Computational maturation of a minibinder against a PLAT domain-containing protein

The target is a PLAT domain-containing protein from Ignavibacteriota; the sequence may be one domain of it.

Target sequence: MSSFGERVQLFWGSIDGSDGTGGSARETDGFLTVTLSGKDESWTYATAKITSSERGGSEVLGQLTWAYSAQQNFMKHISLTVPVKRGESFHVDWSDKREAKWITARLLWTPLLP

Starting minibinder: GYKRVLIPVPKDDGTVRLKDVQISDSLDIVDVEISPSGNNKILKITTSDGFQITFKGKNFKVELQ

Every structure and every binding outcome below was computed, not measured, and any of them could be mistaken.

1. The first candidate carried D49S. Asp49 sat in the binder's loop just before strand 5 and formed a salt bridge with target Arg26. Predicted binding to the target after D49S: strongly reduced, tentatively. The starting design therefore remained the incumbent, the best design so far. The model gave no trustworthy placement for Ser49, so its contacts could not be read. Serine is uncharged and cannot form that salt bridge, which may have contributed.

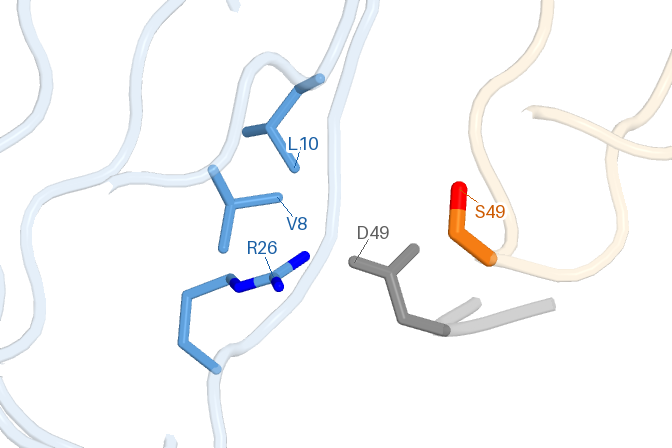
Close-up of D49S laid onto the earlier design's pose, with the old side chain in gray, the new one in orange and target Val8, Leu10 and Arg26 in blue. In every panel, a dashed line is a polar contact in that particular model; only those that persist from model to model count as bonds in the text.

2. The next substitution was Q52E, in strand 5 of the binder. Gln52 paired backbone to backbone with target Gly23. Q52E was predicted to render the binder more potent at binding the target, by a plain margin, and it became the incumbent. Glu52 still paired through its backbone, now with target Gly22, while the binder's Tyr2 gained a hydrogen bond to target Gln9. That extra polar contact may have helped, but the contacts do not show what the new negative charge itself did.

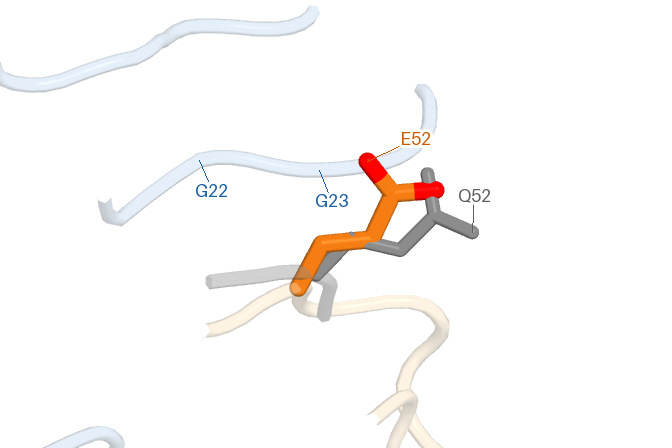
Close-up of Q52E beside target Gly22 and Gly23.

3. D49E returned to the loop position. In the incumbent, Asp49 made a salt bridge with target Arg26 and also a hydrogen bond to it through its own backbone. The computed verdict on D49E was greatly reduced binding, and the incumbent stayed. No dependable pose emerged for Glu49. Glutamate keeps the negative charge and is only slightly longer, so loss of charge cannot be the explanation, and the contacts offer no other.

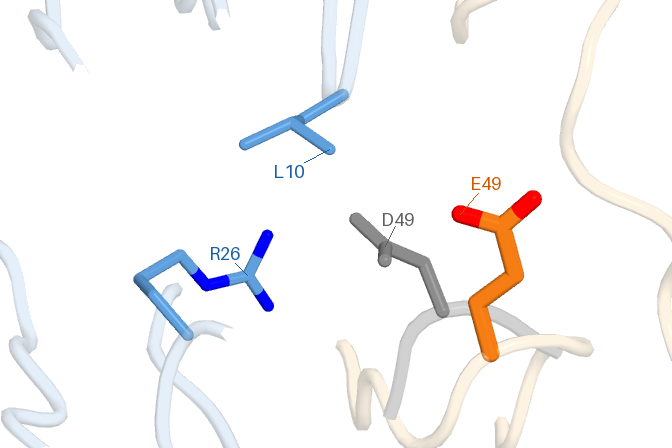
Close-up of D49E laid onto the earlier design's pose, with target Leu10 and Arg26.

4. This candidate combined L27Y and F51S. Leu27, in the loop after strand 2, rested against target Val8 and Leu10. Phe51, in strand 5, covered target Leu10, Thr21, Gly22, Phe90 and Leu107. The binder was altered by L27Y and F51S together, and its predicted grip on the target was thereby loosened severely. The incumbent was kept. Neither new residue could be placed reliably. Serine is far smaller than phenylalanine and has no aromatic ring, so lost hydrophobic cover is a likely factor, though the pair cannot be separated here.

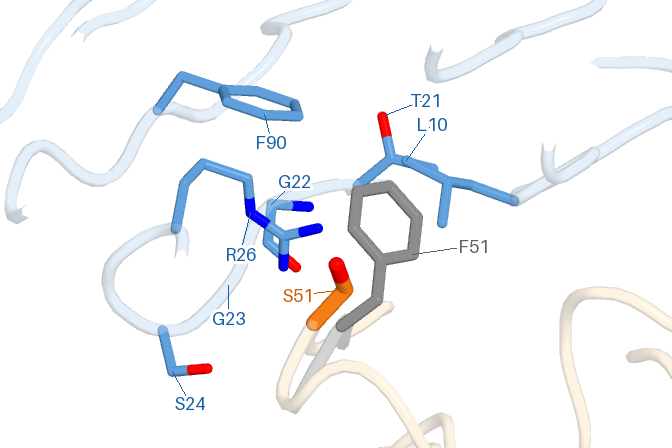
Close-up of F51S laid onto the earlier design's pose, with target Leu10, Thr21, Gly22, Gly23, Ser24, Arg26 and Phe90.

5. R17T and Q22D were made together in strand 2. Arg17 lay against target Trp102. Gln22 packed against target Trp12, paired with it backbone to backbone, and used its own backbone for a hydrogen bond to target Gln9. Predicted binding to the target after R17T and Q22D: strongly reduced, tentatively. The incumbent did not change. The new contacts could not be resolved. The pair removed a positive charge and added a negative one, which may have suited this surface poorly, but neither substitution can be blamed alone.

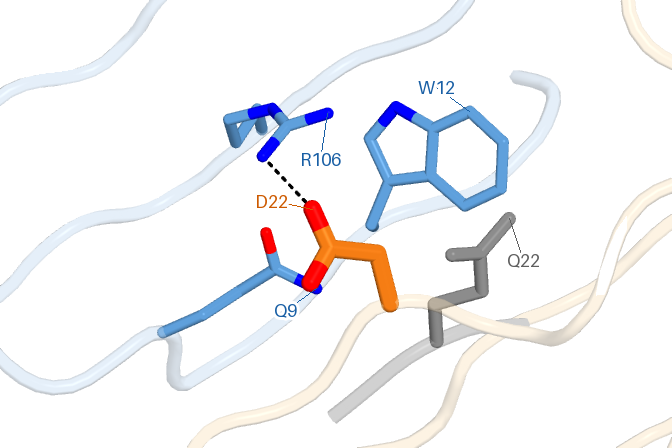
Close-up of Q22D with target Gln9, Trp12 and Arg106.

6. R17Y tested position 17 by itself, again replacing the arginine that lay against target Trp102. R17Y was predicted to render the binder far less potent at binding the target, so the incumbent held. The model could not settle Tyr17 convincingly. Tyrosine offers an aromatic ring but no positive charge. Losing that charge, as R17T also did, is one plausible reason.

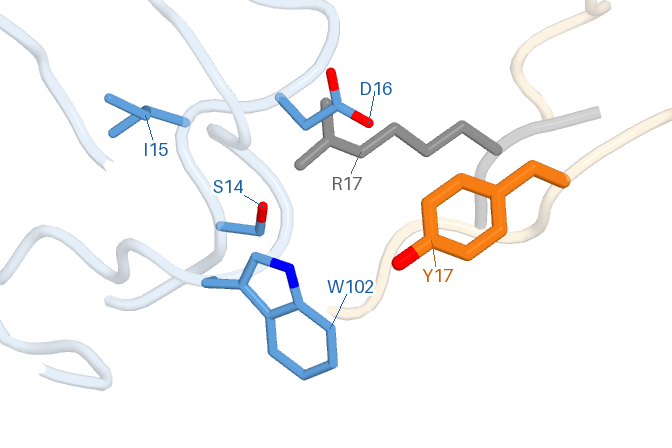
Close-up of R17Y with target Ser14, Ile15, Asp16 and Trp102.

7. D49E appeared again, this time with N59D. Asp49 still had its salt bridge and backbone hydrogen bond to target Arg26; Asn59, in strand 5, had no steady contact with the target. The computed verdict on D49E with N59D was plainly improved binding, and the pair became the incumbent. Glu49 kept the backbone hydrogen bond but not the salt bridge, so that bridge was not indispensable in the model. Phe51 now reached target Arg26 and Trp109 and left Gly22 and Leu107, while Glu52 packed on Gly22. Asp59 touched nothing steadily. Since D49E alone had fared badly on the same background, N59D seems to matter, but it was never tried alone and the contacts do not show how it would act.

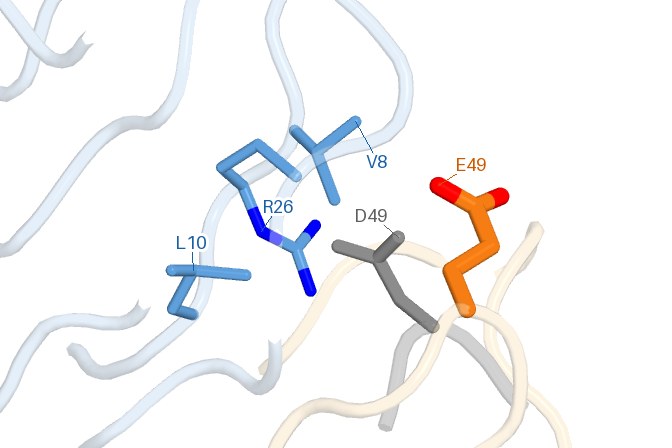
Close-up of D49E with target Val8, Leu10 and Arg26.

8. N40E changed a strand 4 residue that had no steady contact with the target. The binder was altered by N40E, yet its predicted grip on the target was kept about as it was. The incumbent was retained. Glu40 made no steady contact either. A new negative charge well away from the target would be expected to have little direct effect, which fits the outcome.

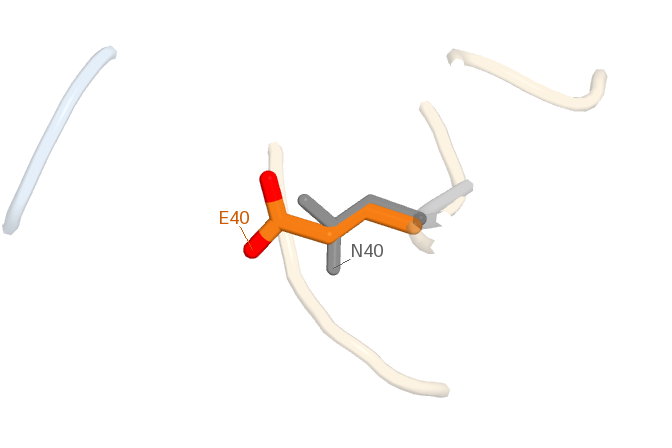
Close-up of N40E, where no target residue is close enough to be drawn.

9. F51V reduced the side chain at position 51. Phe51 was packing on target Leu10, Arg26, Phe90 and Trp109. Predicted binding to the target after F51V: strongly reduced, tentatively. The incumbent stayed in place. Val51 had no pose worth interpreting. Valine is hydrophobic but smaller and not aromatic, so it probably could not cover the same surface.

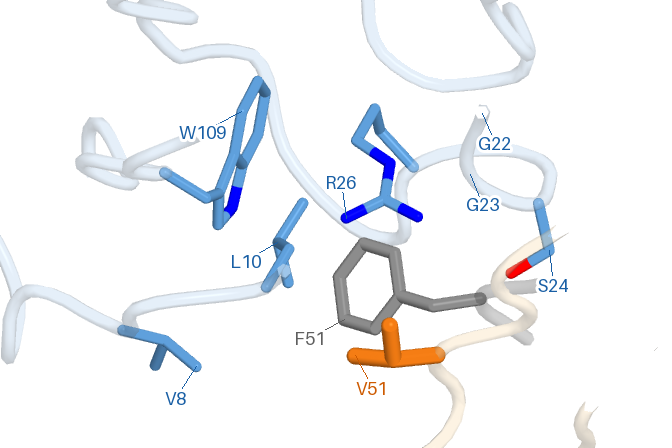
Close-up of F51V with target Val8, Leu10, Gly22, Gly23, Ser24, Arg26 and Trp109.

10. P10Y fell in strand 1 of the binder, where Pro10 had no steady contact with the target. P10Y was predicted to render the binder plainly more potent at binding the target, and it became the incumbent. Tyr10 made no steady contact either, so the interface does not explain the gain. An indirect effect on the binder itself is possible, but nothing here demonstrates one.

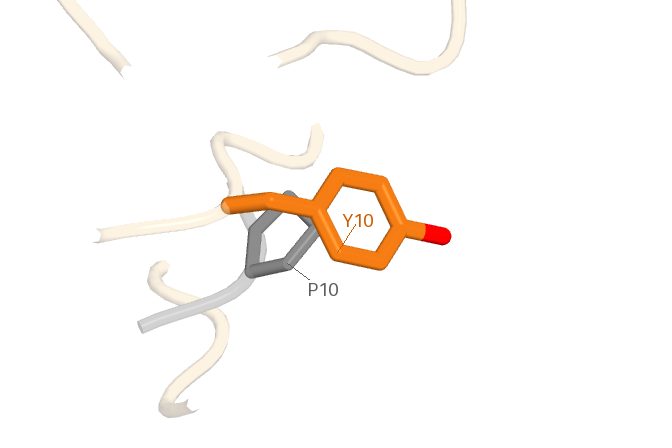
Close-up of P10Y, where no target residue is close enough to be drawn.

11. L27F replaced one hydrophobic residue with a larger, aromatic one. Leu27, in the loop after strand 2, packed on target Val8. The computed verdict on L27F was greatly reduced binding, and the incumbent remained. Phe27 packed on target Leu10 instead of Val8. The bulkier ring may not have fitted where leucine did.

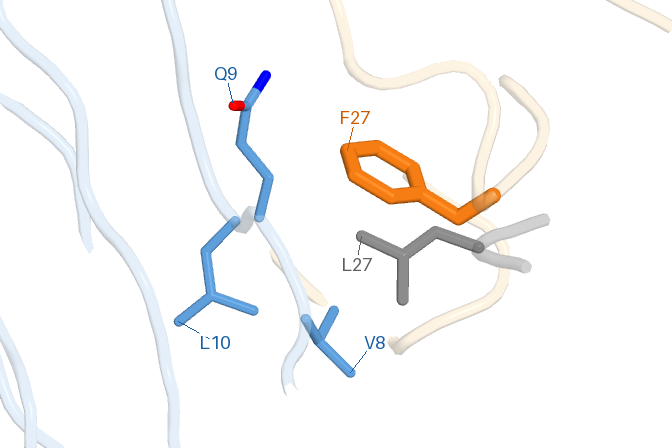
Close-up of L27F with target Val8, Gln9 and Leu10.

12. E52D and F55D came together in strand 5. Glu52 packed on target Gly22 and paired with it backbone to backbone; Phe55 packed on target Asp19. The binder was altered by E52D and F55D, and its predicted grip on the target was thereby loosened severely. The incumbent was unchanged. Asp52 kept the pairing and added a backbone hydrogen bond to target Thr21, while Asp55 moved to target Gly17. Elsewhere the binder lost salt bridges from Lys11 to target Asp16 and from Lys19 to target Asp19, along with Thr54's backbone pairing to target Gly20. Placing a negative charge at position 55, near target Asp19, may have caused repulsion, but the two substitutions were not separated.

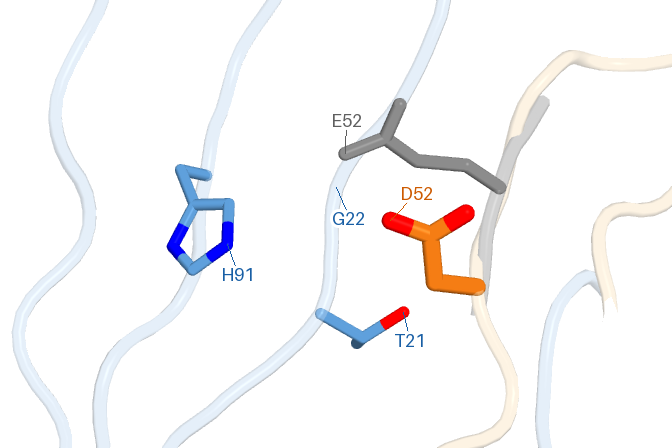
Close-up of E52D with target Thr21, Gly22 and His91.

13. K19L and F51Q were combined. Lys19, in strand 2, formed a salt bridge with target Asp19 and a hydrogen bond to the backbone of target Ser14. Phe51 packed on target Leu10, Gly23, Arg26, Phe90 and Trp109. Predicted binding to the target after K19L and F51Q: strongly reduced, tentatively. The incumbent survived. No new contacts could be assigned with confidence. Leucine cannot replace lysine's charge, nor glutamine phenylalanine's aromatic surface; either loss, or both, could be responsible.

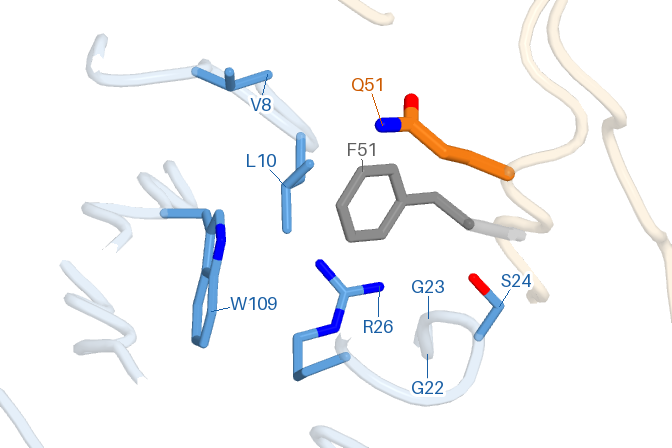
Close-up of F51Q with target Val8, Leu10, Gly22, Gly23, Ser24, Arg26 and Trp109.

14. Q22M exchanged a polar side chain for a hydrophobic one in strand 2. Gln22 packed on target Trp12 and held target Gln9 and Trp12 through backbone hydrogen bonds. Q22M was predicted to render the binder neither more nor less potent at binding the target, to within a small margin, so the incumbent stayed. Met22 preserved all of those contacts, which probably explains the similar result. The binder's Arg17 also gained a salt bridge with target Glu99, without any clear predicted benefit.

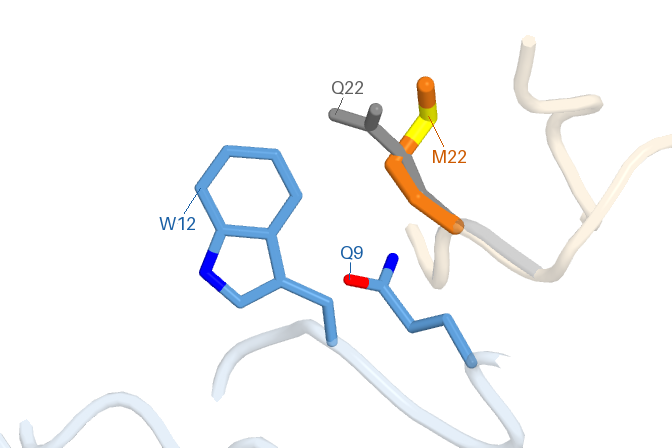
Close-up of Q22M with target Gln9 and Trp12.

15. I23L and F51H were made together. Ile23, in strand 2, had only marginal contact with target Gln9, Leu10 and Phe11, whereas Phe51 packed on target Leu10, Gly23, Arg26, Phe90 and Trp109. The computed verdict on I23L with F51H was greatly reduced binding, and the incumbent was kept. Leu23 packed on target Leu10. His51 did too, and its side chain hydrogen-bonded to that residue's backbone, but it left the other four. Hydrogen bonds from Lys19 to target Ser14, Glu49 to target Arg26 and Gly50 to target Ser24 also disappeared. Histidine's smaller, more polar ring may have covered the surface less well, although I23L could have contributed.

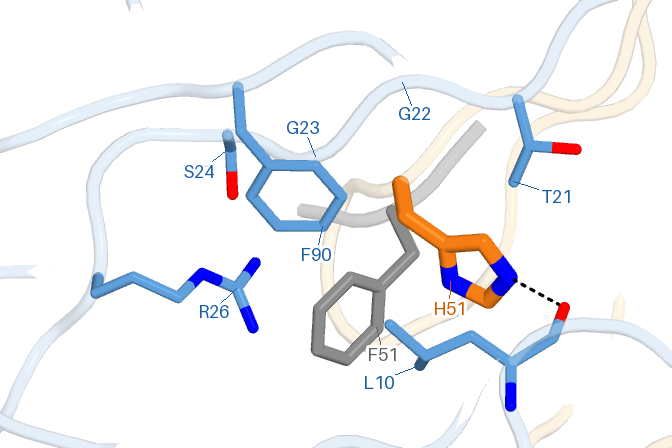
Close-up of F51H with target Leu10, Thr21, Gly22, Gly23, Ser24, Arg26 and Phe90.

16. G50L and F51Y altered neighbours in strand 5. Gly50 hydrogen-bonded to target Ser24 through its backbone, and Phe51 had the same five packing partners as before. The binder was altered by G50L and F51Y, and its predicted grip on the target was thereby loosened, plainly but not drastically. The incumbent stood. Leu50 kept its backbone pairing and packed on target Ser24. Tyr51 stayed on target Leu10, Arg26 and Phe90 and hydrogen-bonded to Arg26, but lost Gly23 and Trp109. The binder's Tyr2 gained packing on target Trp12, while its Ser24 lost packing on target Val8. The new hydrogen bond apparently did not repay the lost packing.

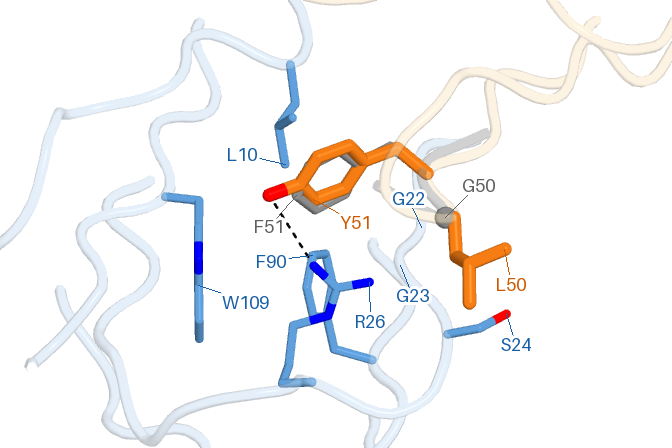
Close-up of F51Y and G50L with target Leu10, Gly22, Gly23, Ser24, Arg26, Phe90 and Trp109.

17. F51Y was then tried without G50L, replacing the same phenylalanine and its five packing partners. Predicted binding to the target after F51Y: strongly reduced, tentatively. The incumbent kept its place. The whole pose shifted: Tyr51 packed on target Val8, Leu10, Ala25 and Trp109, and Gly50 exchanged its backbone pairing with target Ser24 for one with target Arg26. Glu52 gained hydrogen bonds to target Ser24, but Lys19's salt bridge and Glu49's backbone hydrogen bond were lost. Tyrosine's added hydroxyl may be poorly accommodated here. The smaller predicted loss with G50L suggests that leucine partly offset the harm.

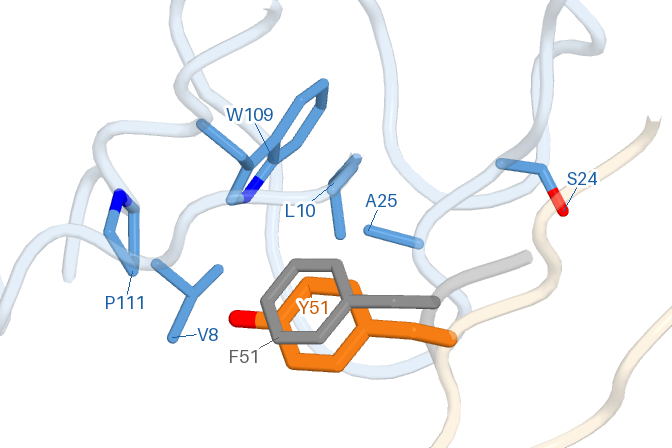
Close-up of F51Y, with the old binder laid onto the new pose, and target Val8, Leu10, Ser24, Ala25, Trp109 and Pro111.

The overall best was the candidate from trial 10, carrying P10Y, D49E, Q52E and N59D. It was predicted to bind far better than the starting design.

Final minibinder: GYKRVLIPVYKDDGTVRLKDVQISDSLDIVDVEISPSGNNKILKITTSEGFEITFKGKDFKVELQ

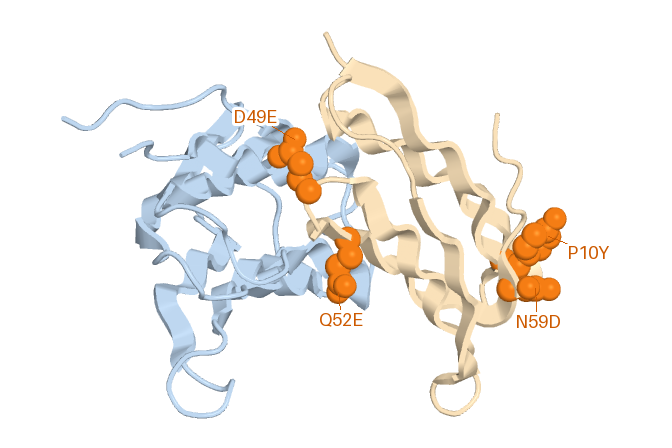
The whole final complex, with the target in pale blue, the binder in pale orange and the side chains that differ from the start as orange spheres.

What this target wants from a binder, as far as the predictions go, is a hydrophobic anchor framed by backbone pairing and well-placed charge. Position 51 is the clearest case. The predictions favored phenylalanine, packed among target Leu10, Gly23, Arg26, Phe90 and Trp109; valine and tyrosine each lost when tried alone, and serine, glutamine and histidine lost in pairs. Position 27 favored leucine over the bulkier phenylalanine, with tyrosine doubtful because it was tested only in a pair.

Around that anchor, position 17 favored arginine, which in the final model bridges to target Asp16. Lysine at 19 and phenylalanine at 55 look worth keeping, though each was tested only in a pair. Position 22 tolerated glutamine or methionine while its backbone bonds held; aspartate there is doubtful. Position 52 favored glutamate over glutamine, and aspartate's poor result came with another substitution. Glutamate at 49 was favored only alongside aspartate at 59, so those two are best treated as a unit. Finally, P10Y shows that a predicted gain can arise away from the interface, for reasons the contacts do not reveal.